# Shaping a minibinder for arginine N-succinyltransferase

Target, arginine N-succinyltransferase from Sphingomonadales (possibly a single domain): MRMACKNDVDALLELAALTAGGLTNFPHDRGVLAERVAWSEQSCGVIIDSPQDEFYLFVLEDTETGRIVGTSSIYSKIGVRWPFYSYKLSRISHVSNGTGRHFSTHILTLVNDFDGASEVGGLFLAPQARSAGLGQLLSRSRYLFISQHRERFGSTIVAEMRGWLDGAISPFWEAVGRKFFDSEFHAADLYNATQGNQFIADLMPKFPIYTALLPLDAQSAIGRPHVDAVPAKAMLEAEGFVYDGYVDIFDAGPTLHARIDQLRTITECRLVGDGLELPLPGRNQRLRARNSGLEFTVSLEALES

Starting binder, 77 residues: MSPGFDRERVEYFWRFMDLGGRYLVALRSGASRERRQALLDAARRQLARQEAAGDIAGRLQFVREILEWLERLERES

The site is largely hydrophobic. Along the binder's first helix, V10, F13 and W14 gather around target F180, with W14 also reaching P205, F207 and I209. Farther on, M17 meets target L213, and V25 and R28 lie against target F103. The third helix rests on target K179, while binder R7 forms a salt bridge with target D202. Throughout, residues numbered up to 77 are the binder's, and all higher numbers are the target's.

The structures and binding effects described here are all computed by a model, and none comes from an experiment. Each mutant is made from and compared with the reference, meaning the best design so far.

## 1. V10G and R15F

What happens when V10G removes a side chain from the first helix and R15F adds an aromatic ring?

Result: Predicted binding is essentially unchanged, and the starting design remains the reference. G10 gives up valine's packing against target F180 and L203, while F15 lies on F207 as arginine did. The R7 salt bridge and W14's hydrogen bond to the L203 backbone disappear. New contacts, from P3 to F181 and F13 to K179, may offset these losses.

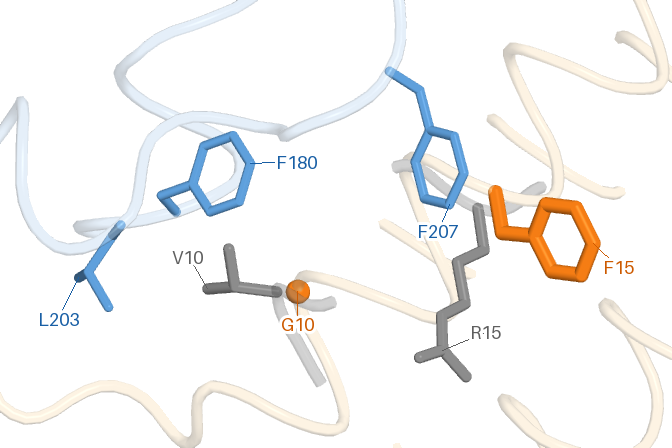
V10G and R15F beside target F180, L203 and F207, with old side chains in gray, new ones in orange and target residues in blue. Throughout, dashed lines are the polar contacts of just the one model drawn; the text goes by what most predictions agree on, which may be fewer bonds.

## 2. Q46N

Does it matter if Q46N shortens an amide side chain in the second helix?

Result: Predicted binding is improved, and this mutant becomes the reference. Neither glutamine nor asparagine makes lasting contact with the target, and elsewhere W14 loses its packing on F207. The contacts do not explain the gain.

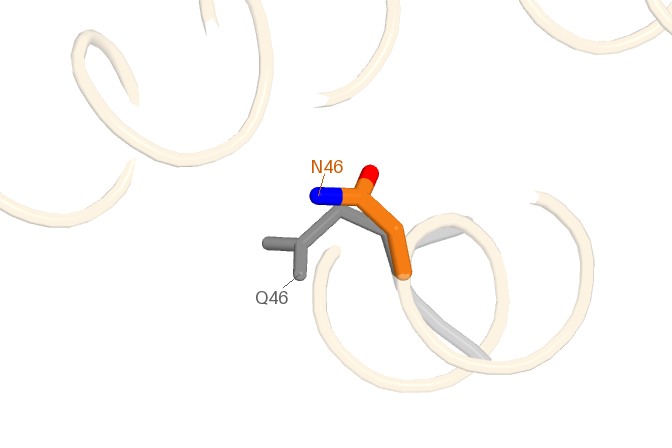
Q46N, with no target residue near enough to draw.

## 3. R15Y and A57P

How does the binder respond to R15Y in the first helix together with A57P in the third?

Result: Expected affinity stays about level, so neither mutation is kept. Tyrosine takes over arginine's contact with target F207, suggesting that position 15 accepts various large side chains. P57 loses alanine's faint contact with R178 and K179, and binder R7 now sits near the similarly charged K206.

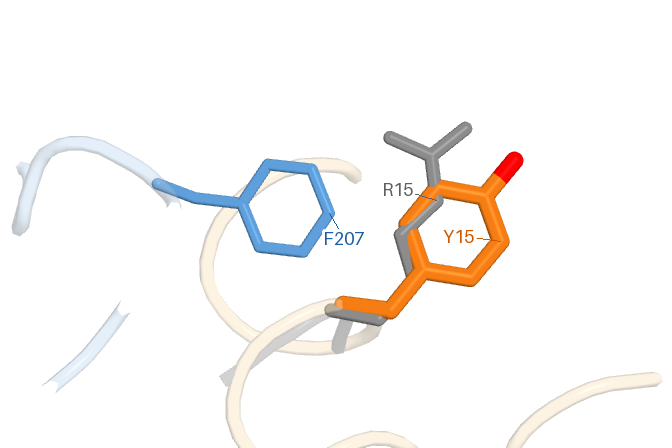
R15Y next to target F207.

## 4. R28Y

What follows when R28Y places an aromatic ring near the end of the first helix?

Result: The mutant is far less likely to bind, by the model, and is dropped. R28 packs against target F103 in the reference, but the tyrosine version cannot be placed reliably on the target. A rigid ring may not fit where a flexible, charged chain does, though there are no dependable new contacts to confirm this.

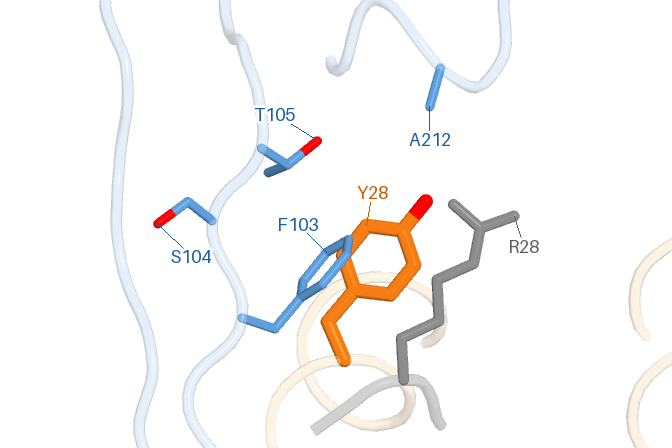
R28Y, with the mutant laid onto the earlier design's pose, near target F103, S104, T105 and A212.

## 5. V10K and I56V

What is the effect of V10K in the first helix, paired with I56V in the loop before the third?

Result: Predicted binding is sharply reduced, and the reference stands. The model finds no trustworthy arrangement for the complex. V10 had packed against target F180 and L203, whereas I56 only grazed K179. Since glycine is tolerated at position 10 in mutant 1, a long, charged chain in this hydrophobic patch is a likelier cause than the loss of valine, although the two mutations are not separated.

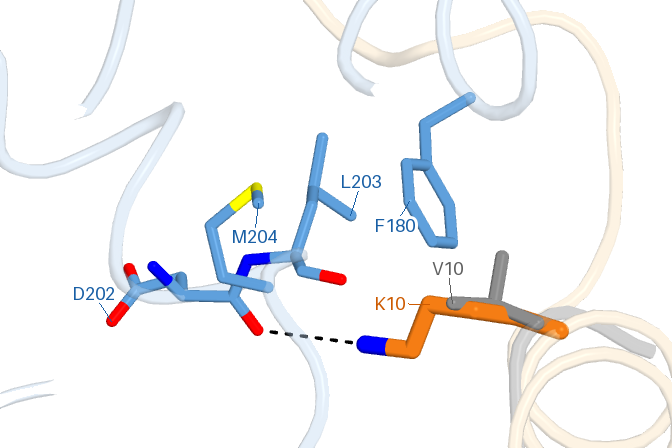
V10K among target F180, D202, L203 and M204.

## 6. G58I

How does the design fare when G58I adds a branched side chain to the third helix?

Result: The mutation is expected to enhance affinity and is carried forward. Glycine had no stable contact, but isoleucine packs against target R178 and K179, probably using the hydrocarbon stretches of these charged residues. Binder F13 and R59 also gain packing on K179, while the S29 backbone loses a hydrogen bond to T99.

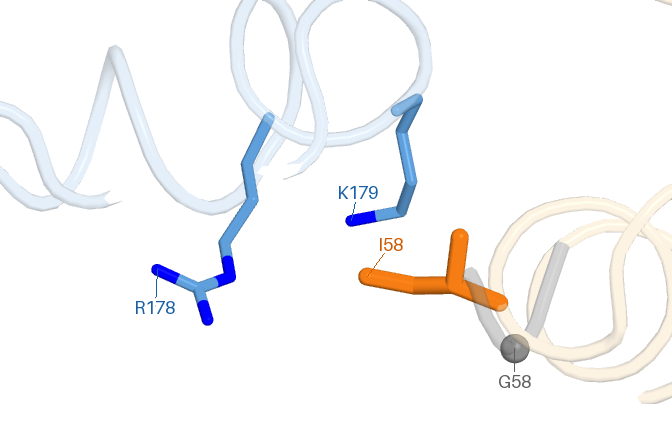
G58I beside target R178 and K179.

## 7. G4A and E68A

What do two alanines do, G4A in the opening loop and E68A in the third helix?

Result: The model rates this mutant more likely to bind, and both mutations join the reference. A4 brushes target L203 as well as F180, which glycine already grazed, and R59 gains packing on F180. Position 68 has no persistent contact before or after. Neither mutation can be credited alone.

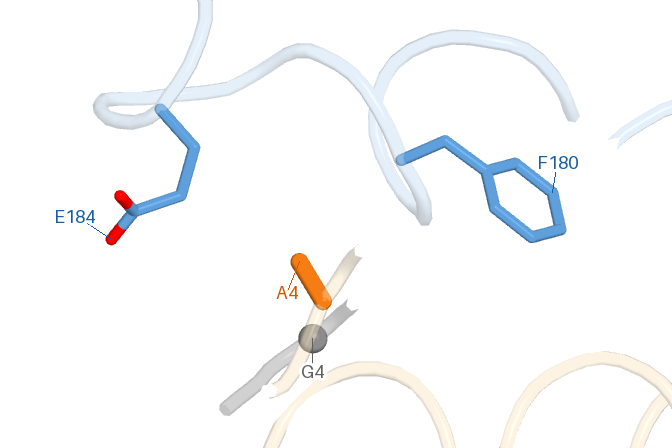
G4A near target F180 and E184.

## 8. L24E

What happens when L24E puts a negative charge on the first helix?

Result: Predicted binding is reduced, so leucine stays. L24 lightly touches target A212 and L213, and glutamate keeps only the A212 contact. A carboxylate probably suits this nonpolar spot poorly, even though V25 gains packing on T105.

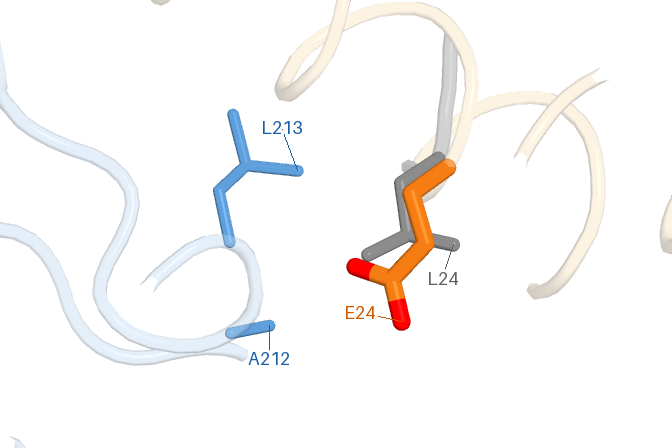
L24E beside target A212 and L213.

## 9. S29R

Does S29R, a much longer side chain at the end of the first helix, make a difference?

Result: There is little change in predicted binding, and serine is retained. The serine's backbone hydrogen bond to target T99, present again in this reference, gives way to one between the R29 and N97 backbones. R29 packs on F103 as V25 loses that contact. Despite further gains for L24 on L213 and the R28 backbone on S96, the rearrangement seems an even trade.

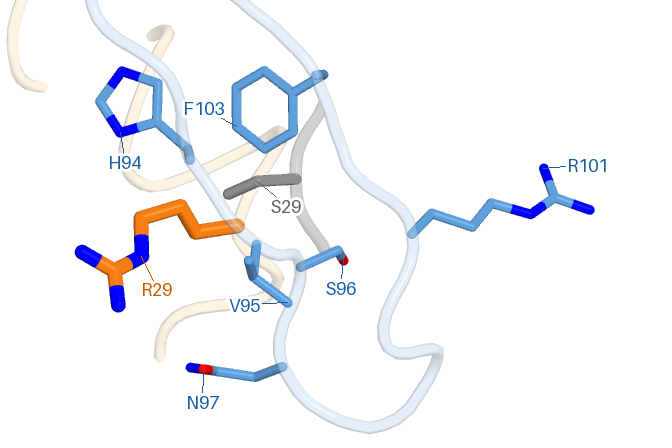
S29R with target H94, S96, N97, R101 and F103.

## 10. A4Y

What comes of A4Y, which sets a large aromatic residue in the opening loop?

Result: Modelled affinity is about the same, and the reference keeps alanine. Tyrosine packs along target K179 through D182 and hydrogen-bonds to D182, where alanine only skimmed F180 and L203. However, R7 loses its salt bridge and R59 its packing on F180, which may cancel the benefit.

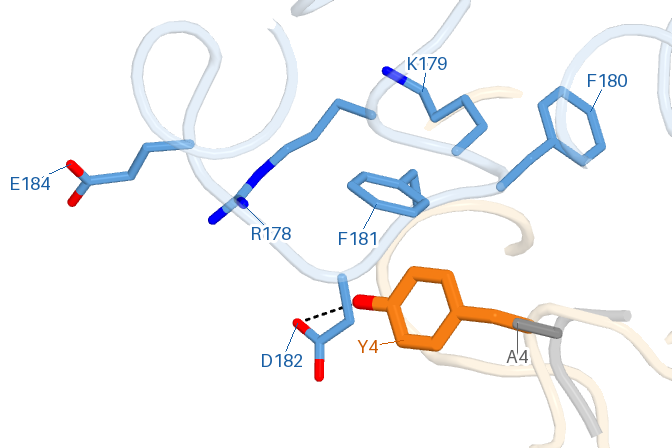
A4Y alongside target K179, F180, F181 and D182.

## 11. F13W

How does F13W, an exchange of aromatic rings in the first helix, turn out?

Result: It is expected to reduce affinity greatly and is discarded. Phenylalanine packs against both target K179 and F180, but tryptophan holds only K179, and R59 also comes off F180. The larger ring seems to disturb a close fit around that residue.

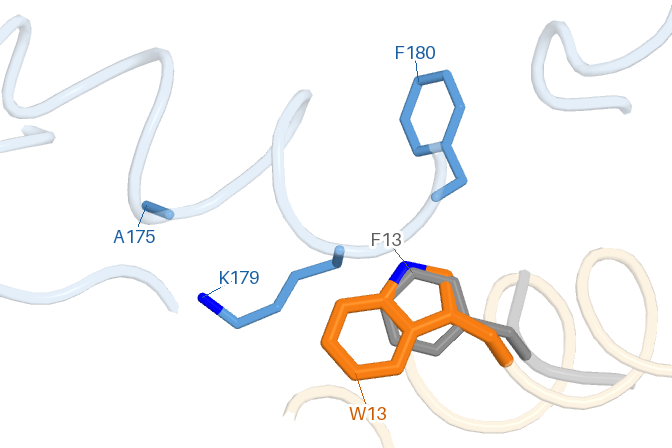
F13W near target A175, K179 and F180.

## 12. R7H

What does R7H do at the start of the first helix?

Result: Predicted binding is practically unchanged, and the mutation is not adopted. Arginine's packing and salt bridge with target D202 are replaced by glancing contacts with D202 and K206. The salt bridge therefore appears to contribute little, as is common for charge pairs that compete with water.

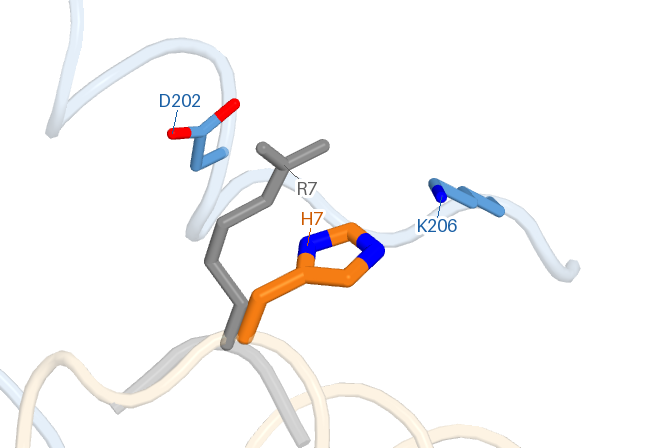
R7H with target D202 and K206.

## 13. F5N

What if F5N trades an aromatic ring in the opening loop for a small amide?

Result: Predicted binding is improved, making this the new reference. In the previous one, F5 packs on target F181, F199 and L203. Asparagine packs on F180 and L203 and hydrogen-bonds to the F180 backbone, which may anchor the loop. W14 regains F207, and the improvement comes despite lost salt bridges from R7 to D202 and E11 to K206.

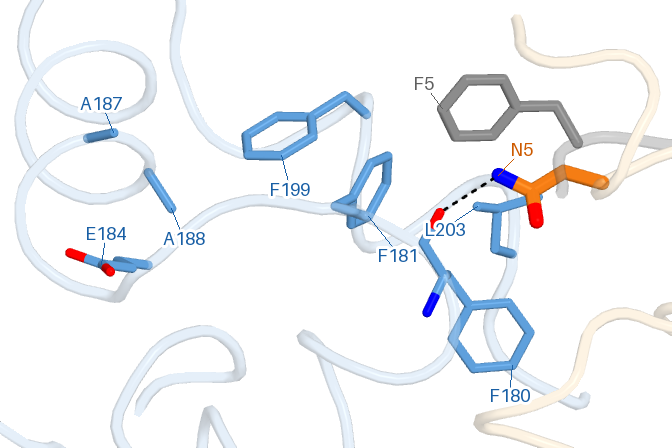
F5N among target F180, F181, F199 and L203.

## 14. N5Y and Y12R

How do N5Y in the opening loop and Y12R in the first helix perform together?

Result: This mutant is less likely to bind, by the model, and both mutations are set aside. Y5 hydrogen-bonds to the backbone of target E184 instead of F180, and packs on E184, F199 and L203. M1 and R15 gain contacts, but F13 loses F180, and W14 loses M204 and its hydrogen bond to L203. Position 12 has no steady contact either way, which points toward N5Y without isolating it.

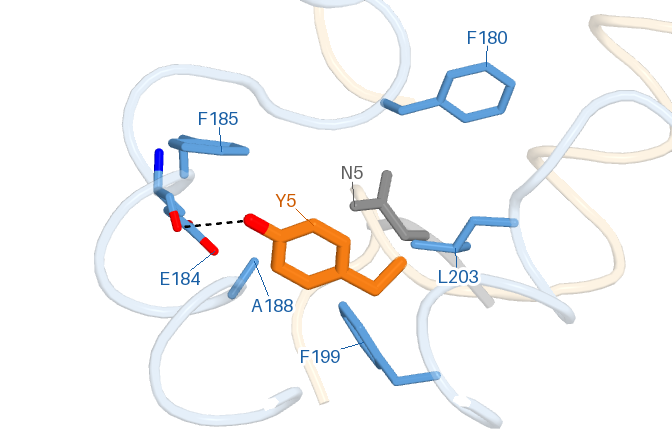
N5Y, with the old binder laid onto the new pose, near target F180, E184, F199 and L203.

## 15. N5I

What happens when N5I puts a nonpolar side chain of similar size in the opening loop?

Result: Computed affinity falls, so asparagine remains. Isoleucine cannot make a side-chain hydrogen bond to target F180, and it keeps none of asparagine's packing. W14 also loses F207. This supports the idea that position 5 benefits from a specific polar contact.

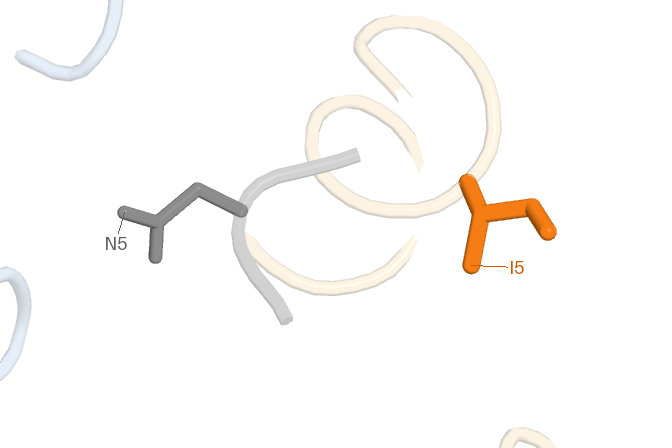
N5I, with the old binder laid onto the new pose and no target residue close enough to draw.

## 16. M1Y

Does M1Y, at the binder's very first residue, have any effect?

Result: Predicted binding is reduced, and methionine is kept. Neither residue settles on the target, yet N5 loses its hydrogen bond and packing with F180, and R59 loses F180 too. The effect is presumably indirect, perhaps through a shift in the opening loop.

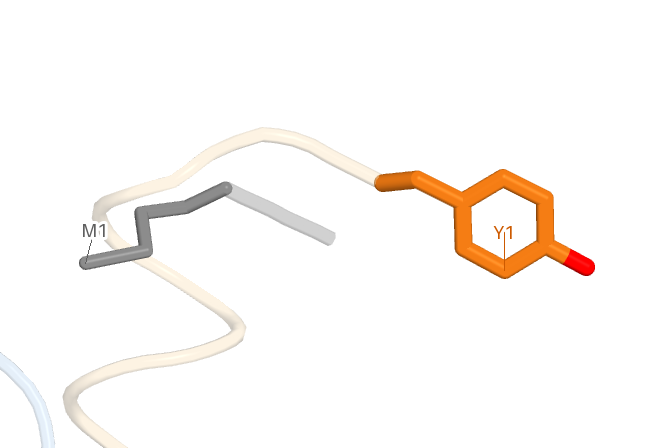
M1Y, with the old binder laid onto the new pose and no target residue within drawing range.

## 17. I58G

What happens when I58G returns this third-helix position to glycine?

Result: The mutation is expected to reduce affinity substantially, and the reference holds. Packing against target R178 and K179 vanishes, and N5 loses its hold on F180 and L203. Together with mutant 6, this suggests that I58 helps seat the binder beyond its own immediate contacts.

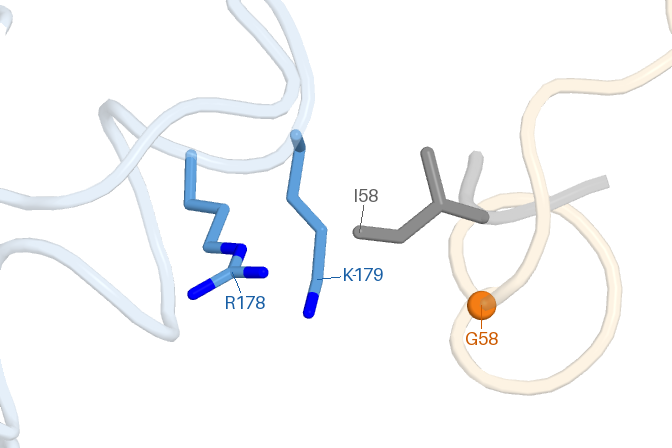
I58G beside target R178 and K179.

## The final design

The best design is mutant 13, which carries G4A, F5N, Q46N, G58I and E68A. Its predicted binding is greatly improved over the start, and the model is confident in its interface.

Final sequence: MSPANDRERVEYFWRFMDLGGRYLVALRSGASRERRQALLDAARRNLARQEAAGDIAIRLQFVREILAWLERLERES

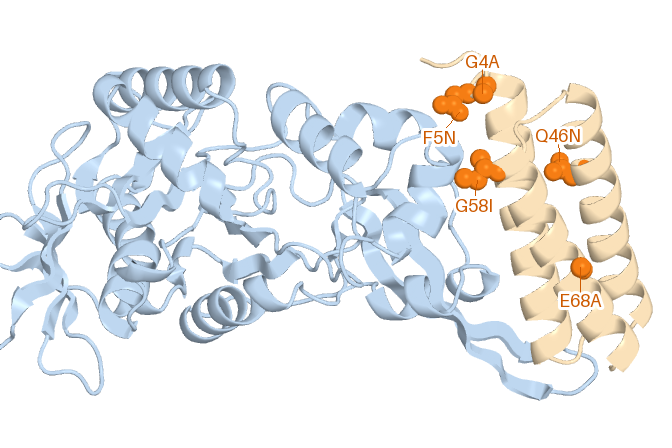
The whole final complex, with the target in pale blue, the binder in pale orange and side chains that differ from the start as orange spheres.

## What this target wants from a binder

The predictions favor a close fit around target K179 and F180. That means phenylalanine at binder position 13, isoleucine at 58 against R178 and K179, and asparagine at 5 to hydrogen-bond to the F180 backbone. V10 adds compact nonpolar packing, and R59 bonds to the K179 backbone. N46 and the A4 and A68 pair are also favored, for less clear reasons.

The rest of the modelled interface runs mainly along the first helix: W14 against the stretch from target L203 to I209, M17 on L213, D18 on F207, R22 and V25 on Y210, and V25 and R28 on F103. F62 and I66 add packing from the third helix. Of these, only position 28 is varied, and it favors arginine over tyrosine.

The predictions argue against tryptophan at 13, glycine at 58, glutamate at 24, isoleucine at 5 and tyrosine at 1, and probably against lysine at 10 and tyrosine at 5. Positions 4, 7, 15 and 29 tolerate the alternatives tried. Extra contacts at 4 and 29 bring no expected gain, and the salt bridges to D202 and K206 appear dispensable.